Antibody Fv variants against bacterial ferritin

Target, bacterial ferritin: MADKEQLIAKLQEIVTAVFQQADGHALQSRIFASQGLTKLEEKYAEHAEEEREYATKCIDRILDLGGEVNNEAKTATPTYTDALEWVKYDLQVSRDGLAWLKDIVELAKDDYTTYDLLKDYYKDEEEDMYWGEQQLELIEKIGVTNWYMLQI

Starting Fv, numbered sequentially along each chain: VH: QVQLQQSGPRLVRPSQTLSLTCAISGDSVSSRTLAWSWIRQSPSRGLEWLGRTLYIVRWYNDYAVSVKSRITVNPDTSRNQFTLQLNSVTPEDTALYYCARGDVHLSLFAFDYWGQGTLVTVSS VL: QSALTQPASVSGSPGQSITISCTGTSSDIGYLDFVSWYQQHPDKAPKVLLYDVSKRPSGVSSRFSGSKSGNTASLTISGLQAEDQADYHCSSFSIDEIIVFGGGTKLTVL

In silico complex, binder last:
Amino acid sequence: MADKEQLIAKLQEIVTAVFQQADGHALQSRIFASQGLTKLEEKYAEHAEEEREYATKCIDRILDLGGEVNNEAKTATPTYTDALEWVKYDLQVSRDGLAWLKDIVELAKDDYTTYDLLKDYYKDEEEDMYWGEQQLELIEKIGVTNWYMLQI
Amino acid sequence: QVQLQQSGPRLVRPSQTLSLTCAISGDSVSSRTLAWSWIRQSPSRGLEWLGRTLYIVRWYNDYAVSVKSRITVNPDTSRNQFTLQLNSVTPEDTALYYCARGDVHLSLFAFDYWGQGTLVTVSS
Amino acid sequence: QSALTQPASVSGSPGQSITISCTGTSSDIGYLDFVSWYQQHPDKAPKVLLYDVSKRPSGVSSRFSGSKSGNTASLTISGLQAEDQADYHCSSFSIDEIIVFGGGTKLTVL
Repeated sequence: MADKEQLIAKLQEIVTAVFQQADGHALQSRIFASQGLTKLEEKYAEHAEEEREYATKCIDRILDLGGEVNNEAKTATPTYTDALEWVKYDLQVSRDGLAWLKDIVELAKDDYTTYDLLKDYYKDEEEDMYWGEQQLELIEKIGVTNWYMLQI
Repeated sequence: QVQLQQSGPRLVRPSQTLSLTCAISGDSVSSRTLAWSWIRQSPSRGLEWLGRTLYIVRWYNDYAVSVKSRITVNPDTSRNQFTLQLNSVTPEDTALYYCARGDVHLSLFAFDYWGQGTLVTVSS
Repeated sequence: QSALTQPASVSGSPGQSITISCTGTSSDIGYLDFVSWYQQHPDKAPKVLLYDVSKRPSGVSSRFSGSKSGNTASLTISGLQAEDQADYHCSSFSIDEIIVFGGGTKLTVL
């Protein structure tokens, strides 16, 4: 059975990481807006909002467990003017995030409420990974220029 | 109203460069929603897409495999036009040449406005 | 030889329906659903009739319809009229060639 304090610490790690990614995705969305890549703009604006919602659920869960929530220092995330380089970067972030989140999901398995929350987040992150893989496969087949045109 | 007005020589000698210009009115050549193509038509080959230029995050060019080694399509933002250069022409390059607009809000690969056409003969 | 195969000619009488086929390889027409059809009267530039298989631009008659199954796209003209006599061209996205055209079909209205 996971230690309540250990679970709270891991939820705080998720809150910090997810807010960091939400800000990164929101910023990248504005770069895509300035480039006229409307489909990418909308996708990452929505993604940032979904990330904030999951962070909020993790915050609420920390408080329900009697923990304290902190606004921790975050690490700088890169920005990309090249949409292909961004998709490659974000796909790797999703892959690393799934590996990291899997360990936290396992830690939470005996806390049904936290486990359910983190499994939902894991599923959403896995869908983001699949989307990135599908985009890179599409770029390989139709070329980057045609893929850019699909994003307008 | 959008208009594409073509200009250029109608007779070119073999081994020389074919150069055509397409002047655009009613649009900007640098519009992110628009792509600018050259298409030619001959009795033996029908319609052939040759290449395009378009501005998205930067200028992109794409060329048909059959002419890729010999073609250049260039935008000219100051004159709001785009050009075709086809090097090392042979009589097989004799065709009616069109410039054409694609609008990504309509379709990624359709051409909704066409120039009037320029018949170019390659002959000695 | 054109990447997309169309019949060289078709004919019909006023009021009839006719269908023009456009067939290619999976790489030339089958991968994505970006097929366009153009009408070309003598001495005029082509005019787009359909895009993205079945969509009509504003001002194009609903008598023109399109479909695609696997590697074959079709243009159907219903209620054939004398002014429909023209050349008809299909085009498609191609993985290797970006944009390819059919050889064209001459429609004669009898």

All structures and effects described here are predictions from a structural model and have not been verified by measurement.

In the first step, VH I56R + VL I95W makes predicted binding weaker than in the starting design, which remains the parent. In the parent, VH I56 of CDR-H2 rests against the hydrophobic target residues Y148, M149 and I152, while VL I95 of CDR-L3 only grazes target K141. The variant cannot be placed reliably on the target. A long, charged arginine plausibly suits this nonpolar patch poorly, although the tryptophan may also contribute.

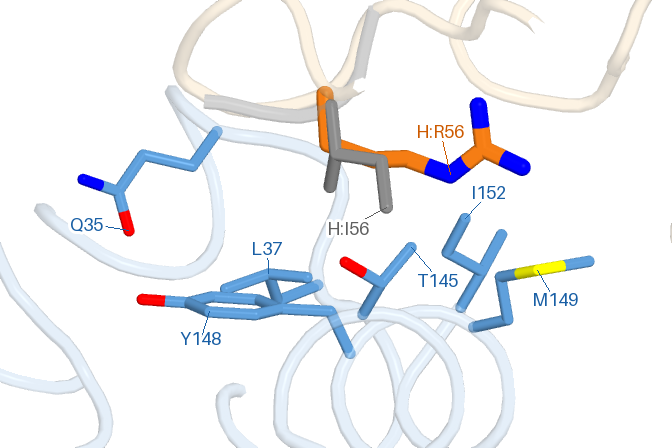
VH I56R laid onto the parent's pose near target Y148, M149 and I152, with the old side chain in gray, the new one in orange and target residues in blue. Here and below, any dashes link polar atoms that lie close in one sampled model; the text follows the consensus of the predictions, so the two can differ.

With VH Y60V + VH F109Y, the complex is likely looser than with the parent. VH Y60 of CDR-H2 lies against target T145 and Y148, and VH F109 of CDR-H3 against target N146. The mutations shrink the first side chain and add a hydroxyl to the second, but the resulting binding geometry is too uncertain to show which change matters.

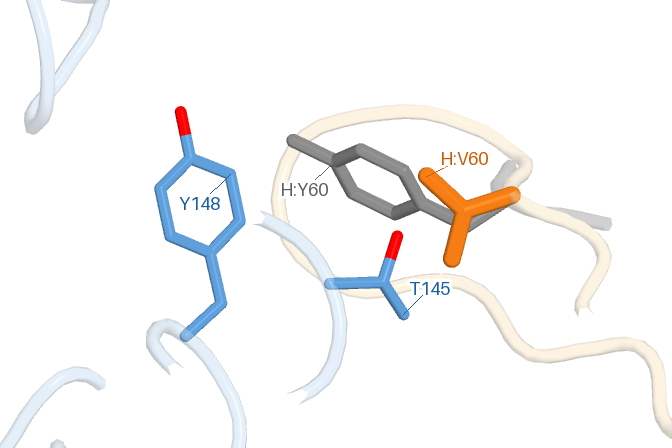
VH Y60V beside target T145 and Y148.

The VH R52I + VL I95V variant is predicted to be detrimental. Isoleucine cannot make the hydrogen bond that VH R52 of CDR-H2 forms with target N146, and valine shortens a side chain that scarcely reaches target K141. No dependable arrangement of the complex emerges, so the loss cannot be assigned to either mutation.

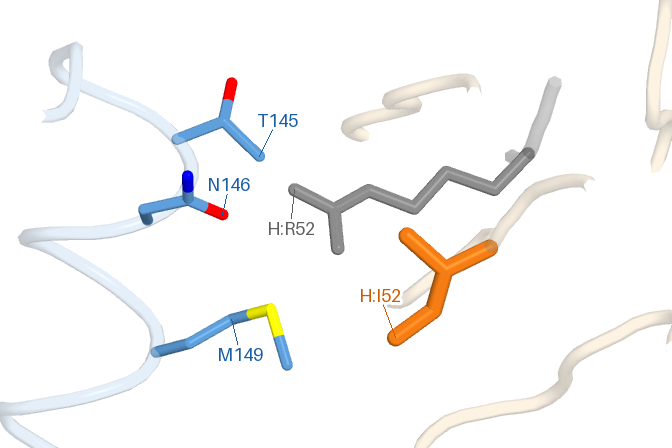
VH R52I near target T145, N146 and M149.

At the same positions, VH R52T + VL I95A weakens modelled binding. Threonine is polar but much shorter than the arginine that reaches target N146, and alanine offers even less surface to target K141. The new contacts are again unresolved, and the effects of the two positions remain entangled.

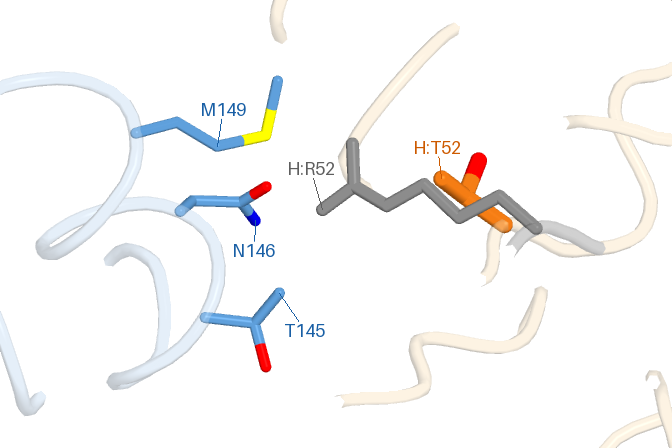
VH R52T near target T145, N146 and M149.

The Fv bearing VL F34W + VL I98N likely forms a tighter complex, and it becomes the parent. VL F34 of CDR-L1 has no persistent contact with the target, whereas the larger tryptophan reaches target I142 and L150. VL residue 98, in CDR-L3, only brushes target N146 both before and after, and elsewhere VL Y31 gains a hydrogen bond to target K141. Burial of two aliphatic side chains by the indole ring is a plausible source of the gain, though this step does not isolate it.

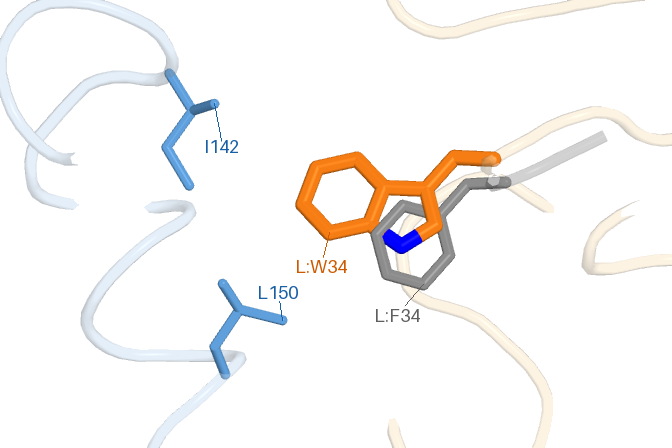
VL F34W with target I142 and L150.

For VH R52L + VL Y31F, the computed verdict is strongly detrimental. In the parent, VH R52 forms a hydrogen bond with target N146, and VL Y31 of CDR-L1 both leans on target K141 and hydrogen-bonds to it. Neither replacement has a polar side chain, and the variant has no well-defined position on the target. Losing both bonds at once, with nothing in exchange, may account for the size of the drop.

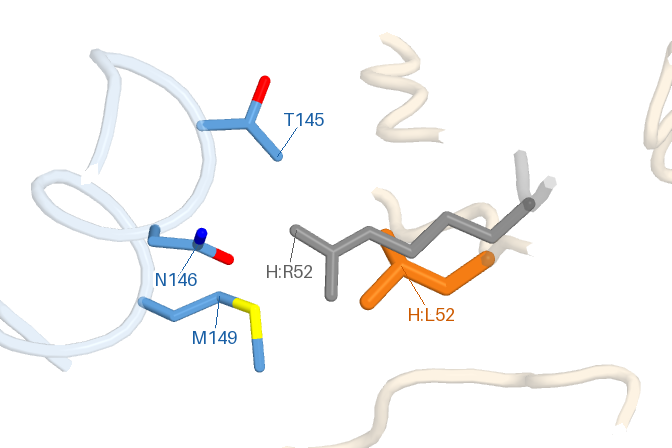
VH R52L near target T145, N146 and M149.

VL Y31E + VL I95K leaves predicted binding about the same, and the parent is retained. VL E31 holds no stable contact in place of the tyrosine's interactions with target K141. VL I95, which in this parent sits against target K141, becomes a lysine that only skims target E140 and K141, and VH R32 stops resting on target Q35. The contacts do not explain why these losses cost so little.

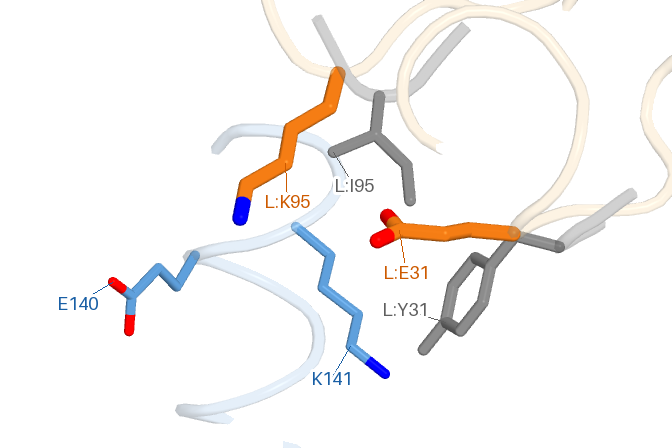
VL Y31E + VL I95K near target E140 and K141.

The complex with VH I56F + VL N98I is likely far looser than with the parent. VH I56, here in contact with target Y148, becomes a bulkier aromatic residue, and VL residue 98, on the fringe of target N146, reverts to isoleucine. The model gives no trustworthy placement for the variant. Because phenylalanine is still hydrophobic, size or shape may be limiting at VH position 56, but the loss of VL N98 could matter too.

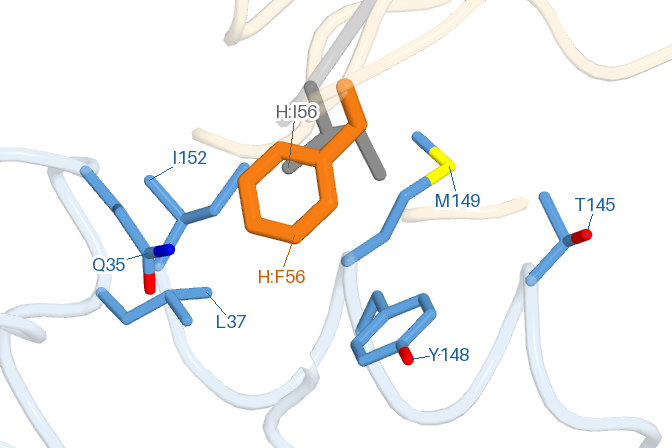
VH I56F among target residues including Y148, M149 and I152.

The VH R32S + VH Y60N variant is predicted to be inconsequential and is not carried forward. VH R32 of CDR-H1 hydrogen-bonds to the backbone of target S34 and Q35 and lies along Q35, whereas serine makes only glancing contact with target I152. VH N60 gives up the tyrosine's contact with target Y148 but stays against target T145 and adds a hydrogen bond to it. Either the new bond offsets the losses, or the lost contacts contribute little.

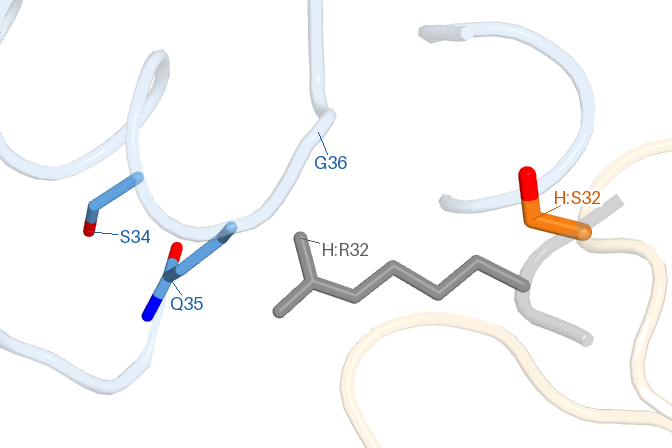
VH R32S beside target S34, Q35 and G36.

VH Y60S + VH L108M makes no appreciable difference to computed binding, so the parent stands. Serine loses target Y148 and keeps only a faint contact with target T145. In CDR-H3, the flexible methionine preserves the leucine's contacts with target M149 and L150 and extends to target N146. A gain at one position may balance a loss at the other, or both may be nearly neutral.

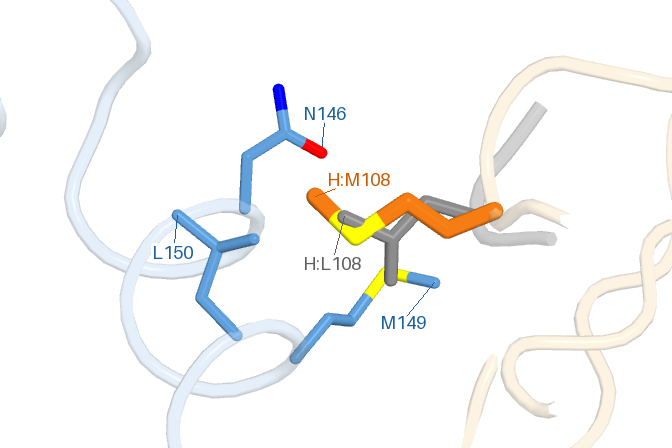
VH L108M with target N146, M149 and L150.

With VL Y31E + VL L32F, the complex is likely tighter, and this variant becomes the parent. VL E31 lies against target K141 and replaces the tyrosine's hydrogen bond with a salt bridge. Next to it in CDR-L1, VL L32 hardly reaches target I142, whereas phenylalanine covers target L138, K141 and I142. VH R32 loses its hydrogen bond to the backbone of target Q35. The new pair suits a lysine, offering a carboxylate to its charged tip and a ring to its aliphatic stem. The same glutamate makes no salt bridge when combined with VL I95K, so its value probably depends on its neighbors.

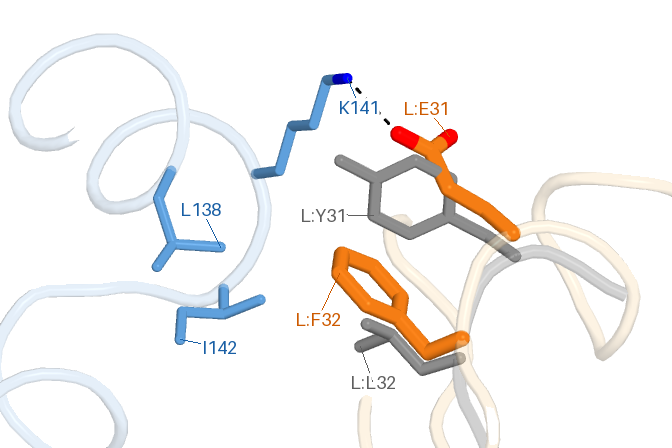
VL Y31E + VL L32F with target L138, K141 and I142.

For VL F32L + VL F93W, the predicted effect is detrimental. The restored leucine keeps target I142 but loses target L138 and K141, and VL E31 no longer rests against that lysine. In CDR-L3, VL W93 retains the phenylalanine's contact with target I142, reaches target N146 and hydrogen-bonds to the backbone of target K141. VH R32 also regains its bond to the backbone of target Q35. The decline despite these additions suggests that VL F32 is valuable, although the tryptophan may carry a cost of its own.

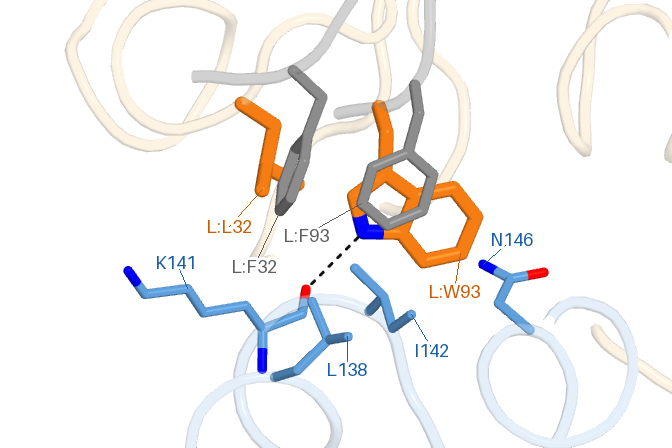
VL F32L + VL F93W with target L138, K141, I142 and N146.

VH R52I + VH Y60H makes predicted binding stronger, and both mutations pass into the parent. VH I52 gives up the hydrogen bond to target N146 and only brushes target M149. VH H60 keeps the tyrosine's contacts with target T145 and Y148 using a smaller ring, while VH L54 loses touch with target T145. These contacts do not account for the improvement. Since VH R52I also appears in an unfavorable earlier pair, its effect may depend on the accompanying mutation or on the altered VL, and the arginine is evidently dispensable here.

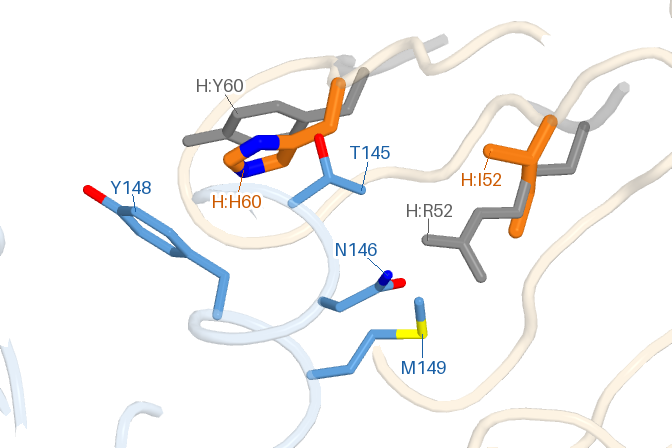
VH R52I + VH Y60H with target T145, N146, Y148 and M149.

The Fv bearing VH I56W + VL F93N likely forms a much looser complex than the parent does. Before the change, VH I56 meets target Y148, M149 and I152, and VL F93 meets target K141 and I142. Afterward, the Fv's position on the target is uncertain. Tryptophan may crowd the first site, and the small, polar asparagine may leave the second uncovered, but the two effects cannot be separated.

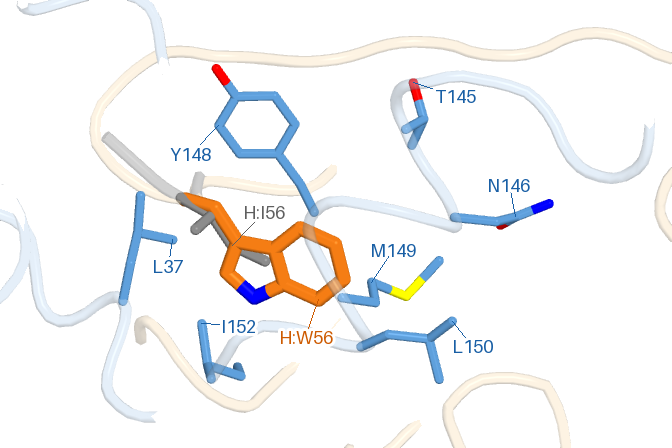
VH I56W laid onto the parent's pose among target residues including Y148, M149 and I152.

The VH R58Y + VH H60A variant is computed to be detrimental, and the parent is kept. VH R58 of CDR-H2 is only marginally in contact with target V144 and Y148, and tyrosine settles against Y148. VH A60, however, loses target Y148 and nearly loses target T145. Three other contacts also disappear: VH I56 with target M149, VH V57 with target L37, and VH D62 with target T145. Small residues at VH position 60 are tolerated in two earlier pairs, so the loss may reflect a shift of the loop under this particular combination.

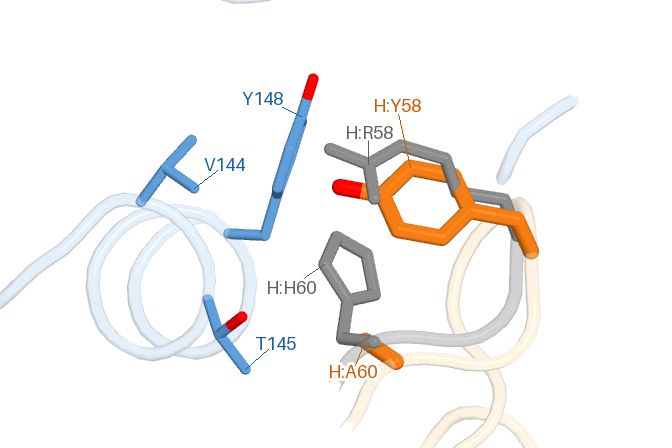
VH R58Y + VH H60A with target V144, T145 and Y148.

The best design of the series carries VH R52I + VH Y60H + VL Y31E + VL L32F + VL F34W + VL I98N. It is predicted to bind far better than the starting Fv, and its interface is modelled with confidence.

Final design: VH: QVQLQQSGPRLVRPSQTLSLTCAISGDSVSSRTLAWSWIRQSPSRGLEWLGITLYIVRWHNDYAVSVKSRITVNPDTSRNQFTLQLNSVTPEDTALYYCARGDVHLSLFAFDYWGQGTLVTVSS VL: QSALTQPASVSGSPGQSITISCTGTSSDIGEFDWVSWYQQHPDKAPKVLLYDVSKRPSGVSSRFSGSKSGNTASLTISGLQAEDQADYHCSSFSIDENIVFGGGTKLTVL

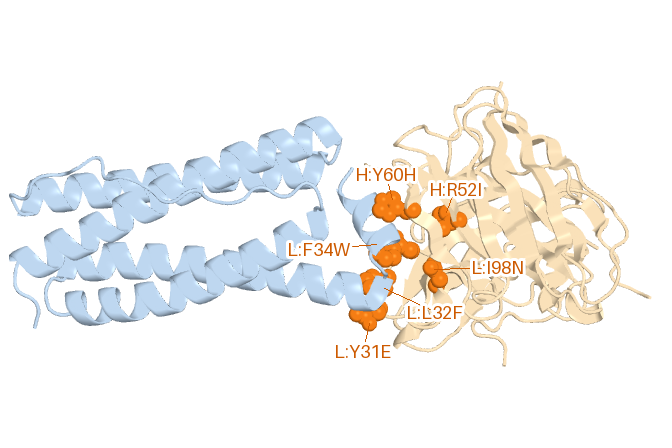
The whole final complex, with the target in pale blue, the Fv in pale orange and the side chains that differ from the start as orange spheres.

Overall, the predictions favor a binder that covers two largely hydrophobic patches on the target. At target L138, K141, I142 and L150, they favor aromatic side chains, namely VL F32, W34 and F93, with the acidic VL E31 paired to target K141 and VL I95 alongside it. The stretch from target T145 to I152 is met mainly by the aliphatic VH L54, I56, V57, V104 and L108, supported by VH F109 at target N146 and by VH H60 and the framework residue VH D62 at target T145. Of these, VH L54, V57, D62 and V104 are never varied, so their roles rest on modelled contacts alone.

The predictions also favor keeping VH I52 with VH H60, and VL N98 with VL W34, since each pair improves the design as a unit. The hydrogen bonds from VH R32 and R52 appear expendable in some backgrounds. Charged or bulky aromatic residues at VH position 56 are best avoided, as is replacing the phenylalanines at VL positions 32 and 93. Every step changes two residues, so each of these single-position preferences remains an inference.